Biochemist: A valine on a target loop sits at the centre of this site, with binder side chains gathered around it. The target is 8-oxoguanine DNA glycosylase from Gammaproteobacteria, and the binder is a 66-residue minibinder.

Target sequence: MNHQRAYLTVGKSLIHFDIPHEHSEVVPGVKWGKIVAFPTVAYWLYTVLSKRLDNTNIQYKLGRSLHEEVGACLLGGHGIPAAVGLAAYEQLKSHGAFSGVAHSEEQLLEWLSQPIHLNGKDIKYRFAKQKATYLHHALKRLSEETPPTESGMALRNWLTEIKGIGLKTASWIARNWLDADDVAILDIHIYRAGLLGGFFDDNFTVEKDYLALEQRFIELAQAMEVRTSELDAVMWYEMQQSTSVKRLLEYREQLKNGLVDSGTVIRRVPKKRKADTEQLALI

Starting binder: MTKEEAEEMFLQALLQARFVLGEINDDAYEIFDKIVDELEDLDDEEFIKTILKFEKKIIRIIQRYQ

Predicted starting complex, target first:
Amino acid sequence: MNHQRAYLTVGKSLIHFDIPHEHSEVVPGVKWGKIVAFPTVAYWLYTVLSKRLDNTNIQYKLGRSLHEEVGACLLGGHGIPAAVGLAAYEQLKSHGAFSGVAHSEEQLLEWLSQPIHLNGKDIKYRFAKQKATYLHHALKRLSEETPPTESGMALRNWLTEIKGIGLKTASWIARNWLDADDVAILDIHIYRAGLLGGFFDDNFTVEKDYLALEQRFIELAQAMEVRTSELDAVMWYEMQQSTSVKRLLEYREQLKNGLVDSGTVIRRVPKKRKADTEQLALI
Amino acid sequence: MTKEEAEEMFLQALLQARFVLGEINDDAYEIFDKIVDELEDLDDEEFIKTILKFEKKIIRIIQRYQ
């Protein structure tokens, strides 16, 4: 057989379609793999299609203007819990920080230094001084120039000229604001998916080789016939939640070093046990 | 149909159900493995019949949440 069969439930119907065989290459040197084997390319295609049918539309935009989008992305990421970054963004927004008026660095710092009320308690935003500086430069630049918006790449490249905005953050803003597919948001989670799926090489790193890895990711999405933005979002969400990635990476290293047979079956590393009855009840 | 085909259909249904239930953890594979272990003494015909009954249950869950 040159194909493997995928099955998806749509309302009262069970539809099916064919994905290329697990040994077939999606791009040169990269195999599709089995649909049911996390995290193969076939697995990701199945997951993207499942999400489309689930009618869970991803709303990428965090704000209603580019000023707000820049603010939200700058205040988030960087190892900051999402709820904290969003709360800091909302606090600055409530003071008019993203209205188009270029506020001073000192004013932005004052607002960020105020306690943030989150889930019944007050917290301190830990990066207030650094982020106030970056926000000041970014919001000032936006008030003085019309950013290019003809493509995600044009906006991304313009954004990276701003102090404090690197390739990842710029790609995040551009993907969200323009619904762009010509940039990708690359971090450790996407990188790990690339290692396990075989589409990234250990000799490359996100820090040194962002643009090369981005191009490979976009080419993969094109060969899969999915959008770069939706593949990026689906992979990121699952890879950052998964408890099996570390074990899979260890298995990959063992396989590379000849320490295990390629016929050894590894799907996911089980968590600490729960009662079998409790798990069946949840289904 | 083969035993392997039935197992794959069931596991694909579990993977889809994870998504509609909002669970992204490893529970689908744990559920699959435990069900298969409980059925290891069945002959292939009874195994296939039983696995497809579980698949239908999973499909009903998906349909409820769509």
């Amino acid at each position: 057989m040159n194909h493997q069969r995928a099955y998806l439930t749509v309302g009262k119907s069970l539809i099916h379609f064919d994905i290329p065989h697990e040994h077939s290459e999606v791009v040169p040197g990269v195999k599709w793999g089995k649909i049911v084997a996390f995290p193969t390319v076939a697995y990701w295609l199945y997951t993207v299609l499942s999400k489309r049918l689930d009618n869970t539309n991803i709303q990428y935009k965090l704000g209603r203007s580019l000023h707000e989008e820049v603010g939200a992305c700058l205040l988030g990421g960087h190892g900051i819990p999402a709820a904290v970054g969003l709360a800091a963004y909302e606090q600055l927004k409530s003071h008019g920080a993203f209205s188009g008026v270029a506020h001073s660095e000192e004013q932005l710092l004052e607002w960020l230094s105020q306690p943030i009320h989150l889930n019944g308690k007050d917290i301190k935003y830990r990066f207030a001084k650094q982020k106030a500086t970056y926000l000041h430069h970014a919001l000032k630049r936006l008030s003085e120039e019309t950013p290019p918006t003809e493509s995600g790449m044009a906006l991304r490249n313009w954004l990276t000229e701003i102090k404090g905005i690197g390739l990842k953050t710029a790609s995040w803003i551009a993907r969200n604001w323009l619904d762009a597919d010509d940039v990708a948001i690359l971090d450790i989670h996407i990188y790990r998916a690339g290692l396990l799926g075989g589409f990234f090489d250990d000799n490359f790193t996100v820090e040194k080789d962002y643009l090369a890895l981005e191009q490979r990711f976009i080419e993969l999405a094109q060969a899969m016939e999915v959008r770069t933005s939706e593949l990026d979002a689906v992979m990121w969400y699952e890879m950052q939640q998964s408890t099996s990635v570390k074990r899979l990476l260890e298995y990959r290293e063992q396989l590379k070093n000849g320490l295990v047979d390629s016929g050894t079956v590894i799907r996911r590393v089980p968590k600490k046990r729960k009662a079998d009855t409790e798990q069946l009840a949840l289904i | 149909m083969t035993k392997e085909e039935a197992e794959e259909m069931f596991l694909q249904a579990l993977l889809q159900a994870r998504f509609v239930l909002g669970e992204i953890n490893d529970d689908a594979y744990e559920i699959f493995d435990k069900i298969v272990d409980e059925l290891e003494d069945l002959d292939d015909e009874e195994f296939i019949k039983t696995i497809l009954k579980f698949e239908k249950k999973i499909i009903r869950i998906i349909q409820r949440y769509q």

How do they meet?

Structural biologist: Every structure and binding outcome here is computed, and none is measured. That valine is V36. The binder's helix 1 lies against it, the strand around Y7 and T9, and the target helix bearing Y43 and Y46. Helix 2 reaches the target's F38, T243 and R268, and helix 3 meets T9 and G11.

Biochemist: The first candidate has I24->P, in the binder loop before helix 2. What happens?

Structural biologist: Predicted affinity is much higher, making this the current lead. Isoleucine and proline both only graze the target's Q241. Elsewhere, the binder's N25 gains a hydrogen bond to Y43, Q63 gains one to the K12 backbone, and D33 replaces D26 in a salt bridge with R268. Proline restricts the backbone, so it may hold the start of helix 2 in a useful position.

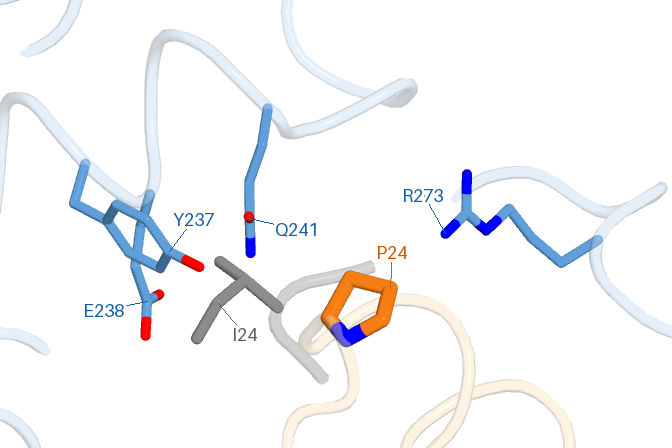
I24->P near the target's Q241 and E238, with the old side chain gray, the new one orange and target residues blue. These views use one predicted model apiece and draw its polar contacts as dashes; the text follows the consensus of the predictions, so the two can differ.

Biochemist: What about E8->P, in helix 1?

Structural biologist: That gives much lower predicted affinity, so E8 stays. Glutamate brushes the target's V36, while proline makes no steady contact. The pose shifts, and the binder loses the hydrogen bonds from N25 to Y43 and from Y29 to the V36 and F38 backbone. Proline lacks the amide hydrogen a helix relies on and probably distorts this one.

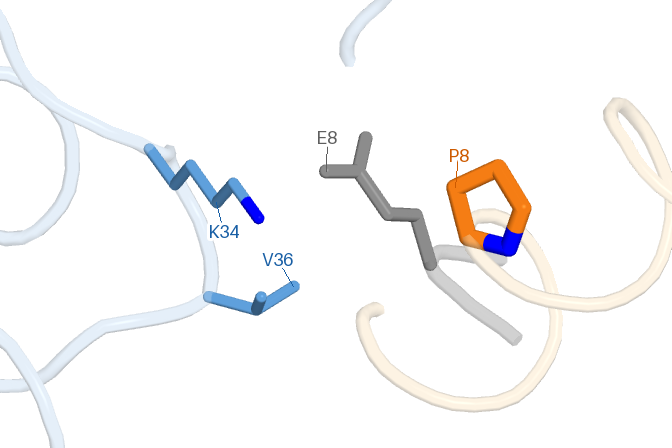
E8->P beside the target's K34 and V36.

Biochemist: And I31->H, in helix 2?

Structural biologist: Predicted affinity falls far below the current lead's. Isoleucine barely reaches the target's L282, and histidine has no stable partner. The binder moves, taking L15 off V36 and breaking the hydrogen bonds from N25 to Y43 and from D26 to the T243 backbone. So faint a contact hardly explains this; I31 may instead support the binder's own fold.

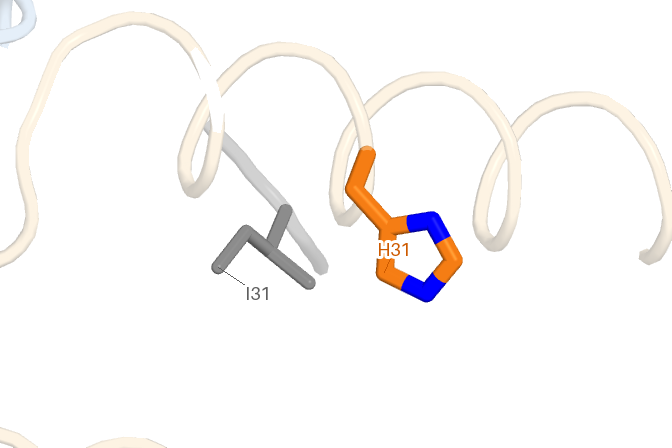
I31->H with the old binder laid onto the new pose and no target residue close enough to draw.

Biochemist: How does L11->W with L15->W fare, both in helix 1?

Structural biologist: The pair is much lower in predicted affinity and is dropped. Both leucines rest on the target's V36, and L15 also meets Y43. With the tryptophans, no reliable pose emerges, so their contacts are unknown. The large rings plausibly overcrowd this surface, though neither can be blamed alone.

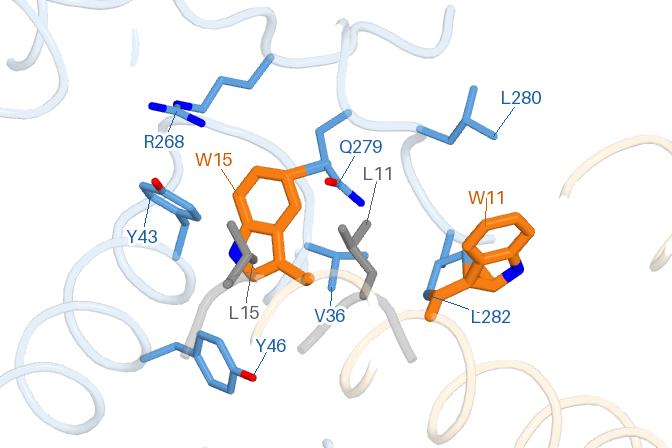
L11->W and L15->W near the target's V36, Y43 and Y46.

Biochemist: Next is E23->Q in the loop, with I58->T in helix 3.

Structural biologist: Predicted affinity is higher, and both mutations join P24 in the current lead. Neither position touches the target steadily, before or after, so contacts don't explain the gain. One mutation removes a negative charge and the other makes a side chain smaller and more polar, but their effects can't be separated.

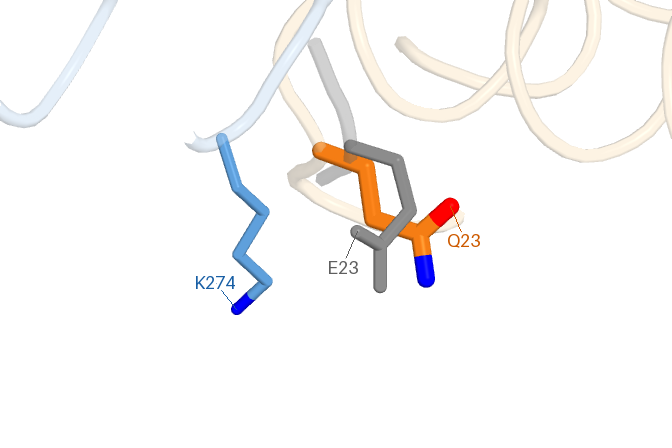
E23->Q with the target's K274.

Biochemist: What does Q63->E do in helix 3?

Structural biologist: It leaves predicted affinity about unchanged, and Q63 stays. Glutamine lies against the target's T9 and K12 and hydrogen-bonds to the K12 backbone. Glutamate keeps only the packing on K12, with no salt bridge, while the binder's Y29 gains contact with R268. That hydrogen bond seems dispensable.

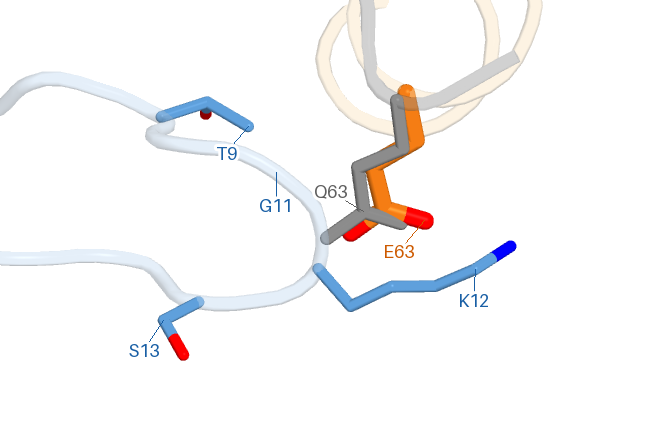
Q63->E near the target's T9, G11 and K12.

Biochemist: Suppose helix 1 takes L11->A and F19->R together.

Structural biologist: Predicted affinity is much the same, so neither is kept. Alanine still reaches the target's V36. Phenylalanine covers T47, S50, K51 and D54, whereas arginine hydrogen-bonds to S50 and forms a salt bridge with D54, but sits near the like charge of K51. The pose shifts, costing the binder's R18 its bonds to Y43 and E238, and N25 its hydrogen bond to Y43. Gains and losses may cancel.

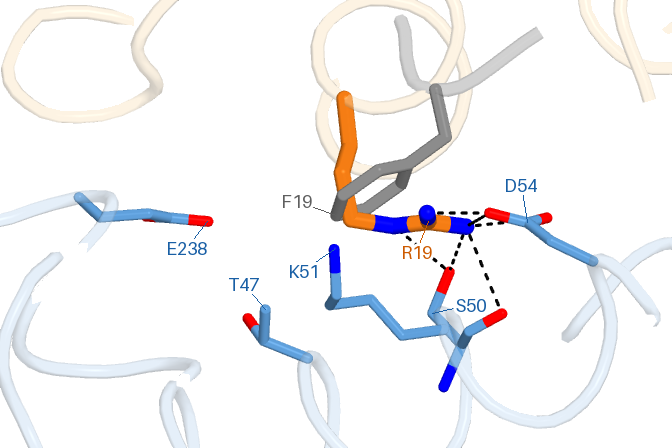
F19->R among the target's T47, S50, K51 and D54.

Biochemist: And F19->I alone?

Structural biologist: This candidate has higher predicted affinity and becomes the current lead. Isoleucine keeps the packing on the target's T47, S50 and K51 but gives up D54. The binder's P24 settles against Q241 and Y29 against R268, while Q63 loses its bond to the K12 backbone. A less bulky side chain may let the binder seat better.

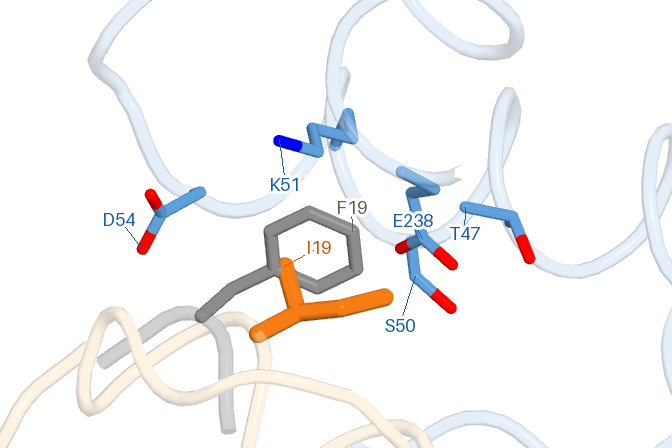
F19->I beside the target's T47, S50, K51 and D54.

Biochemist: What about Q16->I, a turn earlier in that helix?

Structural biologist: Predicted affinity is lower, so the glutamine remains. It lies on the target's L8 and T9 and hydrogen-bonds to the T9 backbone. Isoleucine touches L8 and Y46 but cannot make that bond, and the binder's I19 loses T47 and S50, while I59 loses T9. The strand's exposed backbone appears to want a polar partner.

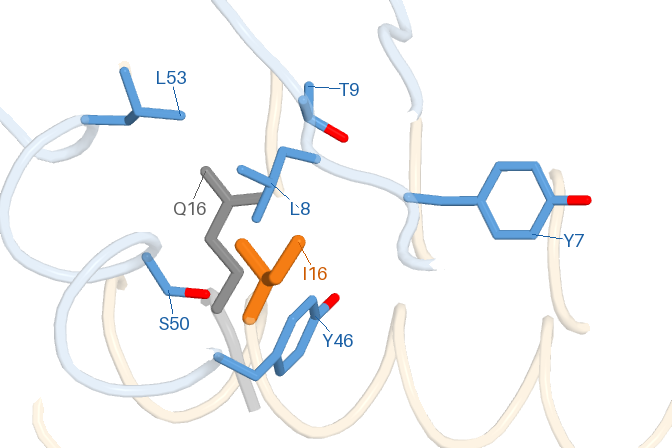
Q16->I near the target's L8, T9 and Y46.

Biochemist: How about V20->G in helix 1 with E40->N in helix 2?

Structural biologist: Together they lower predicted affinity, and both are discarded. Position 20 only skims the target's D54 either way, and position 40 has no lasting contact, yet the pose shifts. Glycine and asparagine both favor helices less than the residues they replace, which could loosen the binder, but either might be responsible.

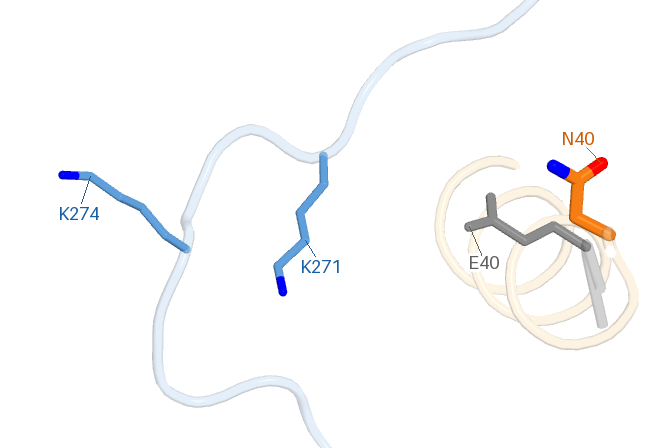
E40->N with the target's K271 and K274.

Biochemist: Then take I19->Q with E40->K.

Structural biologist: There is little change in predicted affinity, and the current lead stands. Glutamine gives up isoleucine's contact with the target's T47, keeps S50 and K51, and adds a hydrogen bond to S50. Position 40 still has no steady partner. Unless the mutations offset each other, position 19 accepts a medium-sized polar side chain too.

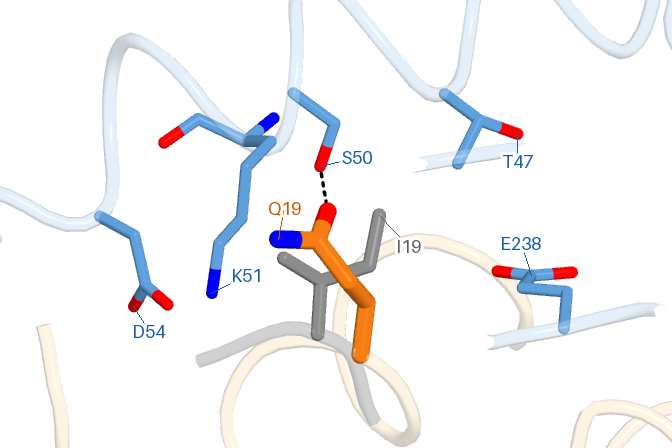
I19->Q beside the target's T47, S50 and K51.

Biochemist: What comes of Y29->N, in helix 2?

Structural biologist: Lower predicted affinity, so Y29 is retained. Tyrosine hydrogen-bonds to the backbone of the target's V36 and F38 and leans on F38 and R268. Asparagine barely reaches V36. The pose shifts, with the binder's L15 leaving V36 and helix 1 gaining contact with Y46. Asparagine is probably too short to anchor the binder on this loop.

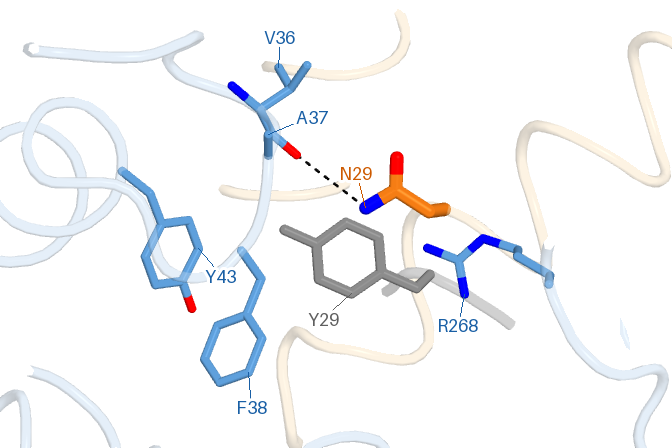
Y29->N near the target's V36, F38 and R268.

Biochemist: And V20->I, back in helix 1?

Structural biologist: Predicted affinity holds about level, and V20 stays. Like valine, isoleucine only grazes the target's D54. The binder's Q23 gains a hydrogen bond to Q279 and D33 a salt bridge with R268, without evident benefit. The extra carbon seems to have little to pack against.

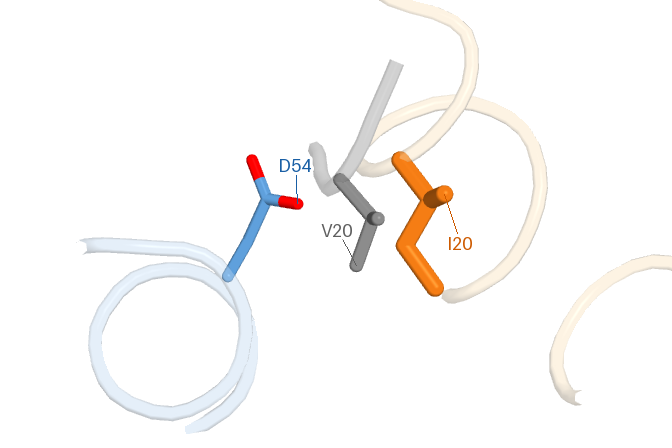
V20->I beside the target's D54.

Biochemist: How does Q12->Y do, in the same helix?

Structural biologist: Predicted affinity is far lower, and the mutation is dropped. Glutamine hydrogen-bonds to the backbone of the target's R5 and Y7 and packs against I35 and Y46. Tyrosine keeps the R5 bond and adds packing on A6, Y7 and V36, but loses the Y7 bond. The binder's L15 also comes off Y43, I19 off S50 and I59 off L14. The amide likely matches the strand in a way the bulkier ring cannot.

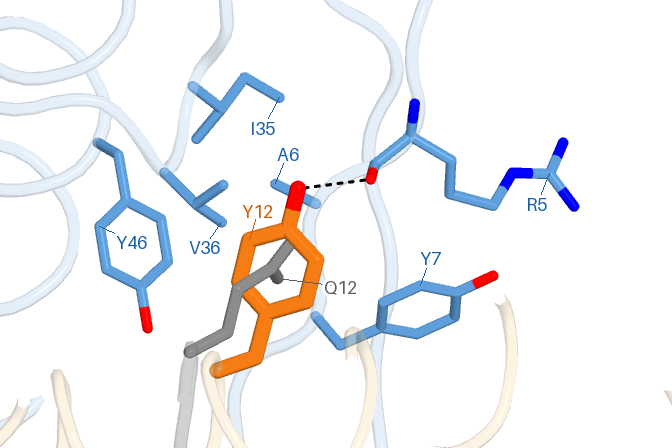
Q12->Y among the target's R5, Y7, I35, V36 and Y46.

Biochemist: What about Y29->E, in helix 2?

Structural biologist: It comes out lower in predicted affinity than the current lead. Glutamate touches the target's R268 without forming a salt bridge, and loses the packing on F38 and the hydrogen bonds to the V36 and F38 backbone. The pose shifts. As with asparagine, the likely cost is losing a ring that packs while holding a hydroxyl against the loop.

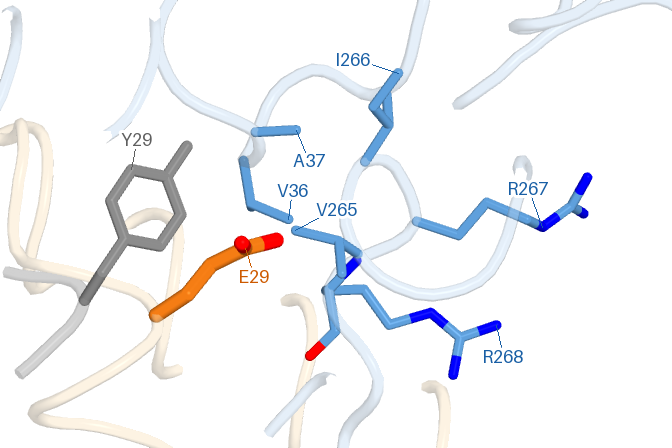
Y29->E near the target's V36, A37 and R268, with the old binder laid onto the new pose.

Biochemist: Which design is best overall?

Structural biologist: The one carrying F19->I, E23->Q, I24->P and I58->T. Its modelled interface is confident, and its predicted affinity is much higher than the starting binder's.

Its sequence: MTKEEAEEMFLQALLQARIVLGQPNDDAYEIFDKIVDELEDLDDEEFIKTILKFEKKTIRIIQRYQ

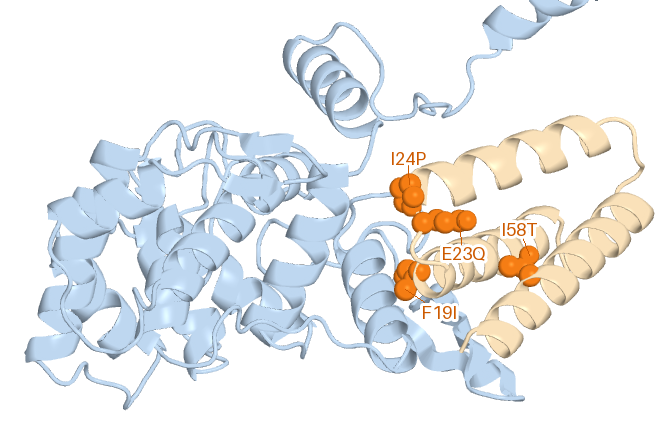
The final complex, with the target pale blue, the binder pale orange and side chains that differ from the start as orange spheres.

Biochemist: So what does this target want from a binder?

Structural biologist: The predictions favor glutamines at binder positions 12 and 16 to bond with the target's backbone at R5, Y7 and T9, and tyrosine at 29 to grip the V36 to F38 loop. They favor modest nonpolar side chains at 11 and 15 over V36, isoleucine over phenylalanine at 19, and proline at loop position 24. Q23 and T58 are supported only as a pair. The best model also links the binder's R18 to Y43 and E238, N25 to Y43 and D26 to T243, though none of these is mutated directly.

The predictions disfavor proline at 8, histidine at 31, paired tryptophans at 11 and 15, and glycine at 20 together with asparagine at 40. Above all at the interface, they argue against trading the backbone hydrogen bonds of Q12, Q16 or Y29 for bulk, hydrophobicity or charge.